# Editing a nanobody against an actinomycete carrier domain

The target was a carrier domain-containing protein from Actinomycetes, possibly just one domain of it.

Target sequence: MCEPLTLDGVRAAVAELLYQEPSAVDDGADLLAEGLDSVRILSLVERWRQNGAQVSFLELAERPTVAAWWLLLSARLPGDDRG

Starting nanobody (VHH): EVQLVESGGGLVEAGGSLRLSCVASGLNLILFGAAWFRQVPGQEREFVSHISDDGDSTYYADSVKGRFTISRDNAKNAMYLQMNELKPDDTAVYYCAAIEPFVDDIRSPEDASFWGQGTQVTVSS

In silico complex, binder last:
Amino acid sequence: MCEPLTLDGVRAAVAELLYQEPSAVDDGADLLAEGLDSVRILSLVERWRQNGAQVSFLELAERPTVAAWWLLLSARLPGDDRG
Amino acid sequence: EVQLVESGGGLVEAGGSLRLSCVASGLNLILFGAAWFRQVPGQEREFVSHISDDGDSTYYADSVKGRFTISRDNAKNAMYLQMNELKPDDTAVYYCAAIEPFVDDIRSPEDASFWGQGTQVTVSS
Repeated sequence: MCEPLTLDGVRAAVAELLYQEPSAVDDGADLLAEGLDSVRILSLVERWRQNGAQVSFLELAERPTVAAWWLLLSARLPGDDRG
Repeated sequence: EVQLVESGGGLVEAGGSLRLSCVASGLNLILFGAAWFRQVPGQEREFVSHISDDGDSTYYADSVKGRFTISRDNAKNAMYLQMNELKPDDTAVYYCAAIEPFVDDIRSPEDASFWGQGTQVTVSS
């Protein structure tokens, strides 16, 4: 079963990769400055594509913040197609 | 907006050396592999060298191995190509490129995500 992707899910994924609590995640913080790297960003691309959100490494790399990533993901999720 | 800007090209006699620089703006080069390609008018862009995003892996075309050294300085958002023992056959426009770290073929110009505008290197005999 695919978990529905939510903003809280994005925060949780980022927190896990940065070894932080989800409540400590600042949606506007520069994730590269927080220590995220290309391998971890690629793992998120792969995870989120498996949930039906077609995002690319380039798109995540351009604006590496939780807030920017959620805007991309939420526009790309299969909304009502599960019927 | 993303820009890659090359510098350091010029005219040099055979056997000489040049150091090319490429500085990125609008892009965090630390997330990308970095590459140099070169092109002679009327020919396709030719792979010269690649360095991985973490700097641990370097690759060179056979024609430049032992003479050229690629490096990067992520604090300056830059990559470099040191070219020693230059030959007239090295004459070309040199382009820097940013390449996603997980592409299938780092030697293919079709896999580069961003390109610089090029710097001319001319090696006289």

The site was mostly helical. Target residues L32, V39, I41, L42, F57, L58 and A61 offered nonpolar surface, alongside polar S38 and acidic D37 and E62. Numbering is sequential along each chain, with no antibody scheme. All structures and outcomes below were computed rather than measured, and real binding may differ.

In the starting binder, N28, L31 and F32 of CDR1 met the target, as did D53 of CDR2 and E100, P101, F102, S113 and F114 of CDR3. Each variant was built on and compared with the current lead, initially this design.

## A34L + D53V

Binder A34 in CDR1 had no stable target contact, while D53 hydrogen-bonded to target S38. The variant was a better predicted binder and became the current lead.

V53 only grazed S38, and L34 stayed off the target, so the hydrogen bond appeared dispensable. Valine may have avoided the cost of partly burying a charge, or leucine may have supported the loops from within.

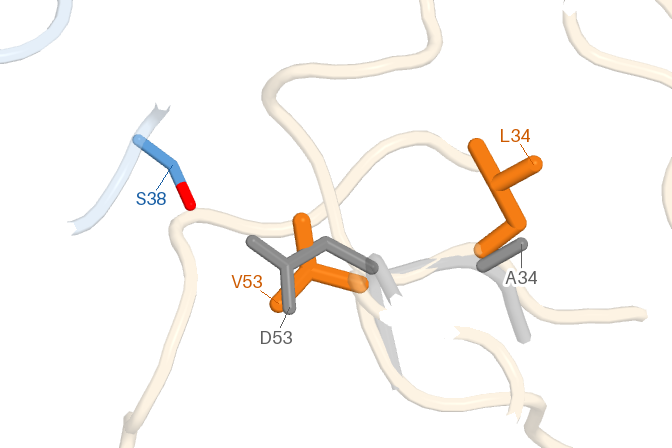
Binder edits D53V and A34L with target S38, showing old side chains in gray, new ones in orange and target residues in blue. The close-ups each come from a single predicted structure, whose polar contacts are dashed; the text goes by what most predictions agree on, which may be fewer bonds.

## G26R + D111N

Neither binder G26 in CDR1 nor D111 in CDR3 touched the target consistently. The pair was predicted to be neutral, and the current lead stayed.

R26 brushed target E62, while N111 found no partner. Opposite charges attract, but a glancing encounter probably contributes little.

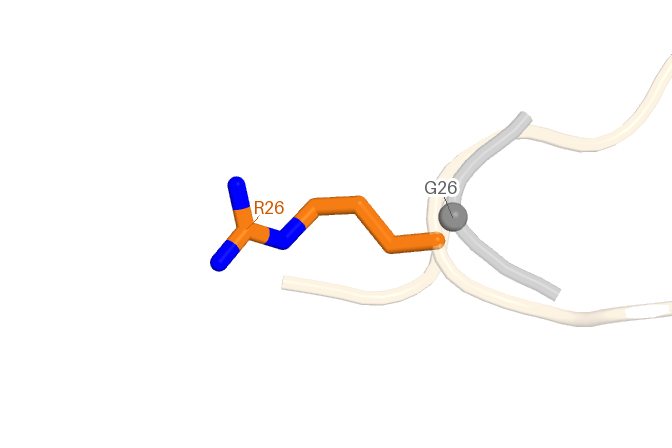
Binder edit G26R, with no target residue near enough to be drawn.

## A112V + S113A

In the binder's CDR3, A112 lay outside the interface and S113 rested against target L58. Predicted affinity fell, and the edits were dropped.

A113 still met L58 and V112 added no contact, so the contacts did not explain the loss. The missing hydroxyl or the branched valine may have altered the loop's shape.

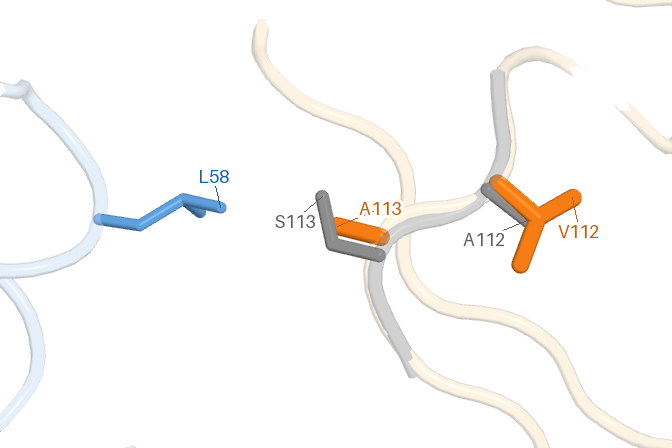
Binder edits S113A and A112V with target L58.

## V53W + I99G

Binder V53 lightly touched target S38, and I99 in CDR3 had no lasting contact. These edits brought a large predicted loss and were not kept.

The variant could not be placed reliably on the target, leaving its contacts unknown. Tryptophan may have been too bulky beside S38, or glycine may have loosened CDR3 just ahead of its contact residues.

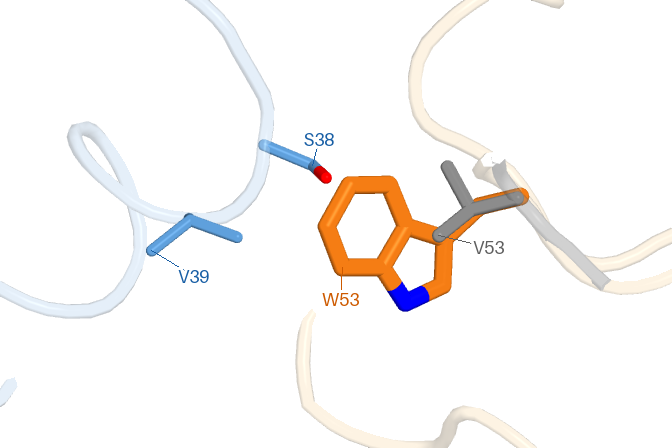
Binder edit V53W, overlaid on the earlier design's pose, with target S38 and V39.

## L31E + E100K

Binder L31 nestled among target L32, D37, S38, I41, F57 and A61, while E100 lay against F57 and L58. The modelled interface deteriorated sharply, and the current lead was retained.

No dependable pose emerged. Glutamate at position 31 would bring a charge into a largely nonpolar pocket near acidic D37, a plausible penalty, although the charge reversal at position 100 could also have mattered.

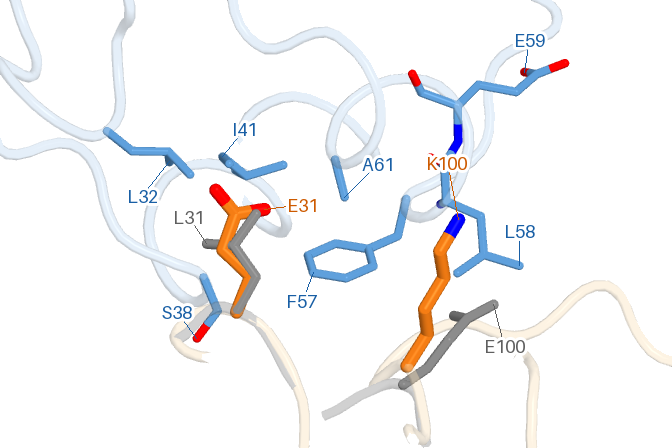
Binder edits L31E and E100K, overlaid on the earlier design's pose, with target residues including L32, S38, I41, F57 and L58.

## I30P + F102Y

Binder I30 in CDR1 skimmed target L32, and F102 in CDR3 pressed against V39 and L42. The variant was a far poorer predicted binder and was set aside.

Its placement was uncertain. Proline restricts the backbone and may have distorted the loop next to binder L31. Alternatively, tyrosine's hydroxyl may have lacked room or a polar partner among the target's aliphatic side chains.

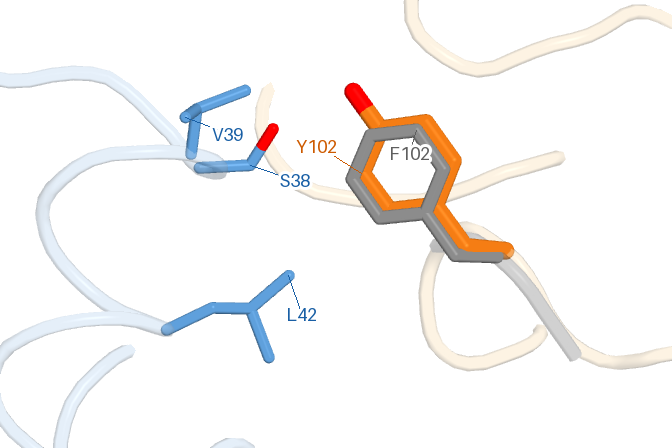
Binder edit F102Y with target S38, V39 and L42.

## L27N + L31I + V53T + S113L

Binder L27 and V53 lightly touched target E62 and S38, respectively. L31 occupied its pocket, and S113 met target L58. Together the edits were predicted to be strongly deleterious, and none was carried forward.

With no trustworthy pose, the cause could not be assigned. Isoleucine is hydrophobic like leucine but branches nearer the backbone, so a shape mismatch at position 31 was one possibility.

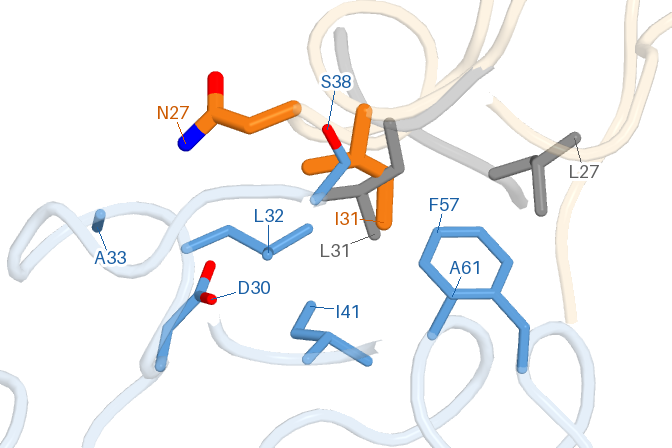
Binder edits L31I and L27N with target residues including L32, S38, I41, F57 and A61.

## L27V + P101R

Binder L27 in CDR1 grazed target E62, while P101 in CDR3 sat against L42 and F57. Predicted affinity fell steeply, leaving the current lead in place.

The new contacts could not be established. Replacing a compact, rigid proline with a long, charged arginine probably suited this nonpolar patch poorly, though the shorter side chain at position 27 may have contributed.

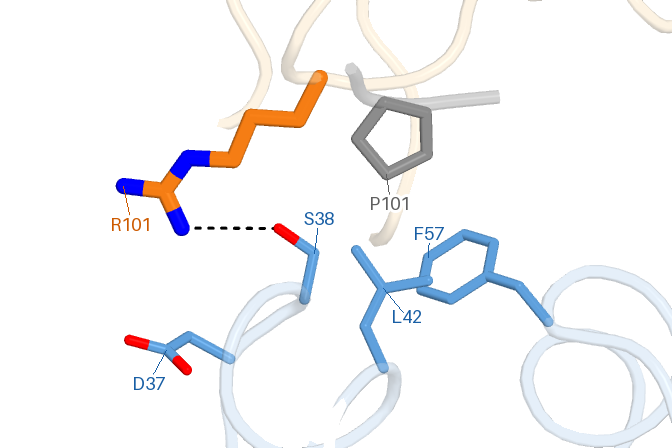
Binder edit P101R with target D37, S38, L42 and F57.

## G26R + N28S + I30K + D111N

Binder N28 leaned on target L32, which I30 only brushed, and G26 and D111 had no consistent partners. The modelled interface improved, making this variant the current lead.

K30 lay against L32 and hydrogen-bonded to its backbone. S28 kept a light touch on L32, R26 just reached target E62, and N111 remained uninvolved. Because G26R + D111N had been neutral, the gain likely required N28S, I30K or both. Lysine may have suited this spot because its hydrocarbon stem can cover a leucine while its amine reaches a backbone carbonyl.

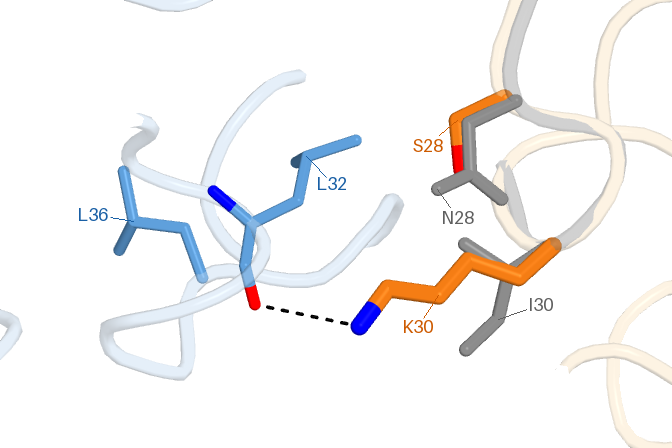
Binder edits I30K and N28S with target L32 and L36.

## L31W + V53Y

Binder L31 now contacted target L32, D37, S38, I41 and A61, with V53 at the edge of S38. The result was a large predicted loss, and both edits were discarded.

The model settled on no reliable arrangement. Both edits introduced large aromatic rings near S38, so crowding was a reasonable explanation.

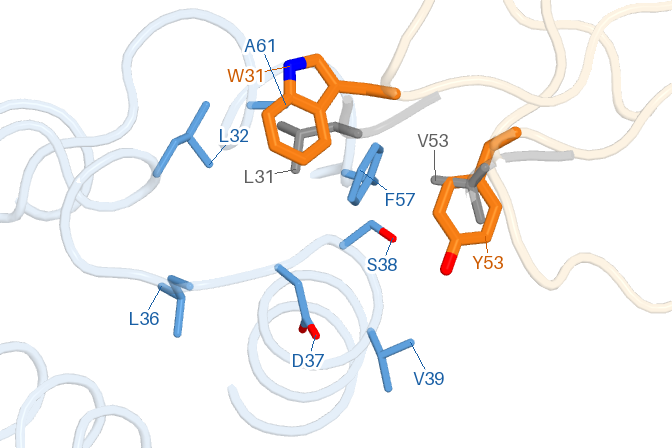
Binder edits L31W and V53Y with target residues including L32, D37, S38, F57 and A61.

## R26F + L31N + F102I + S113T

Binder R26 brushed target E62, L31 filled its pocket, F102 covered V39 and L42, and S113 adjoined L58. Predicted affinity dropped markedly, so the current lead stood.

The pose was too doubtful to read. Asparagine is close to leucine in size but polar, and isoleucine lacks phenylalanine's broad ring. Either could have weakened hydrophobic packing, though no edit was isolated.

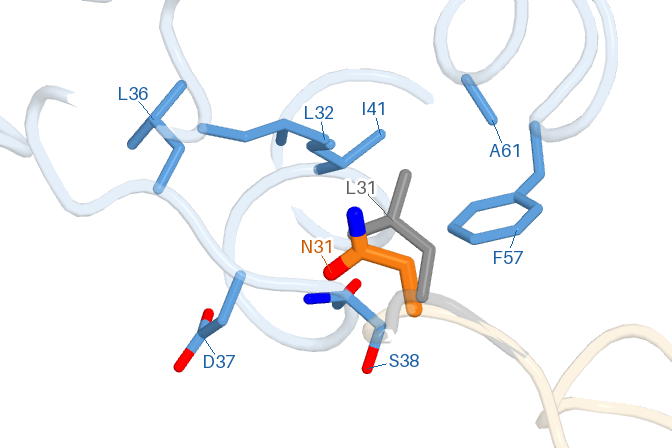
Binder edit L31N, overlaid on the earlier design's pose, with target residues including L32, S38, I41, F57 and A61.

## K30R + S113A

Binder K30 both lay along target L32 and bonded to its backbone, while S113 contacted L58. This variant was a poorer predicted binder and was not adopted.

R30 kept the hydrogen bond but lost the packing, and A113 still met L58. The lost packing may have mattered. However, S113A had now appeared in two unfavorable variants, making it a suspect too.

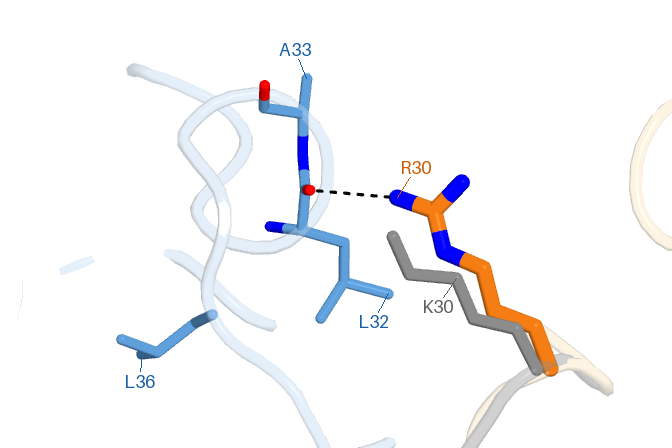
Binder edit K30R with target L32, A33 and L36.

## V53D + S57D

In the binder's CDR2, V53 skimmed target S38 and S57 was off the interface. The pair was predicted to be deleterious and was left behind.

D53 regained its hydrogen bond to S38, and D57 made no stable contact. Elsewhere, binder V2 and L27 lost their packing against target E62. Added negative charge may have been unfavorable near this acidic target, consistent with the earlier predicted gain when D53 was replaced.

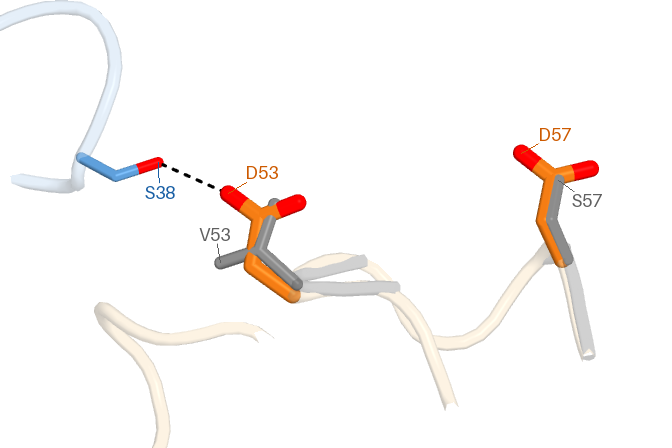
Binder edits V53D and S57D with target S38.

## V103I + F114L

In CDR3, binder V103 had no regular target partner, whereas F114 rested on target L58 and E62. Predicted affinity rose, and the variant became the current lead.

Neither I103 nor L114 held a steady contact. Instead, binder L27 gained packing against target L58 and A61, and L31 regained F57. Binder K30 lost its backbone hydrogen bond, and E100 left L58. Removing the bulky ring may have let CDR1 settle closer, although V103I could share the credit.

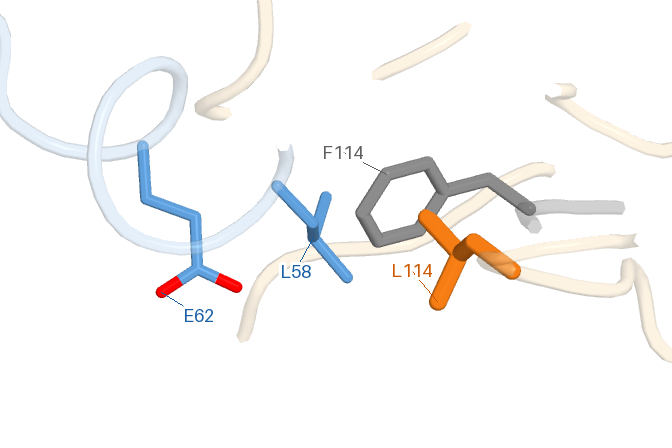
Binder edit F114L with target L58 and E62.

## D56G + I99L

Binder D56 in CDR2 and I99 in CDR3 both lacked stable target contacts. Predicted affinity was essentially unchanged, and the edits were not retained.

The new residues also stayed clear of the target. Packing between binder K30 and target L32 disappeared, as did that between E100 and L42, suggesting that these contacts were minor or their loss was offset.

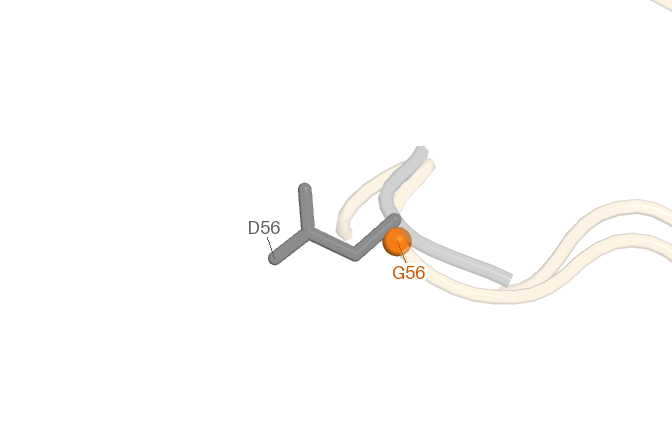
Binder edit D56G, with no target residue near enough to be drawn.

## K30V + L31W + E100W + F102W

Binder K30 touched target L32, and L31 sat in its pocket. E100 met target L42 and F57, while F102 met V39 and L42. The modelled interface deteriorated severely, and the current lead was kept.

No credible pose was found. Three tryptophans probably overfilled a surface that had accommodated smaller residues. Extra hydrophobic area helps only where it fits.

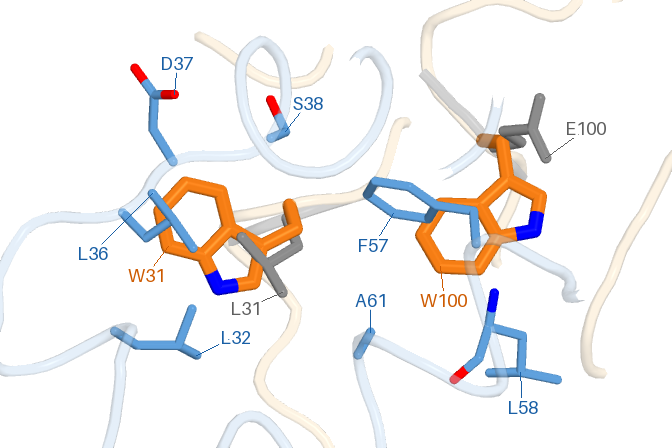
Binder edits L31W and E100W, overlaid on the earlier design's pose, with target residues including L32, S38, F57, L58 and A61.

## P101D + F102I

Binder P101 lay against target S38 and F57, and F102 against V39 and L42. The variant was a much poorer predicted binder and was rejected.

Its position on the target was unresolved. Aspartate may have put a charge beside F57 while removing proline's rigidity, and isoleucine may have covered V39 and L42 less well.

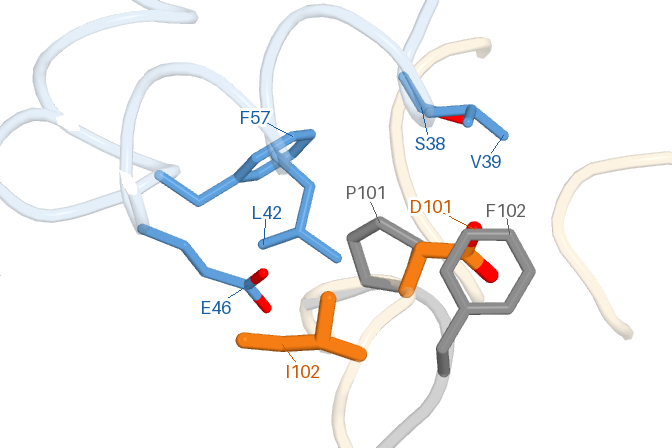
Binder edits F102I and P101D, overlaid on the earlier design's pose, with target S38, V39, L42, E46 and F57.

## The resulting design

The best design came from the V103I + F114L variant and carried G26R + N28S + I30K + A34L + D53V + V103I + D111N + F114L. It was a far better predicted binder than the start, although confidence in its modelled interface was only moderate.

Final sequence: EVQLVESGGGLVEAGGSLRLSCVASRLSLKLFGLAWFRQVPGQEREFVSHISVDGDSTYYADSVKGRFTISRDNAKNAMYLQMNELKPDDTAVYYCAAIEPFIDDIRSPENASLWGQGTQVTVSS

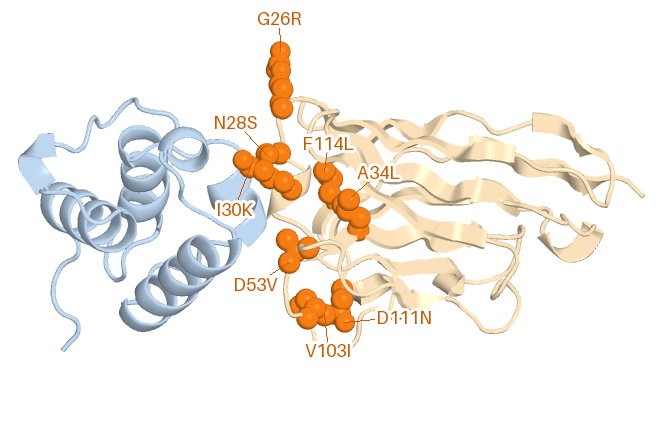
The whole final complex, with the target pale blue, the binder pale orange and side chains that differ from the start as orange spheres.

## What this target wants from a binder

The predictions favored a closely fitted hydrophobic core. In CDR1, binder L31 filled the pocket lined by target L32, I41, F57 and A61, while F32 and L27 covered L58 and A61. In CDR3, P101 met target F57 and F102 covered V39 and L42, supported by E100 on L42 and F57 and by S113 on L58. Every variant that altered L31, P101 or F102 suffered a large predicted loss, though each carried more than one edit. F32 was never varied.

Around that core, the favored combinations had lysine at binder position 30, uncharged valine at 53, serine at 113 and leucine at 114. Hydrogen bonds were a poor guide, since two predicted gains came with the loss of one.

The predictions thus argued for keeping leucine at 31, proline at 101 and phenylalanine at 102, and against putting charged, polar or oversized side chains at those positions or adding acidic residues to CDR2.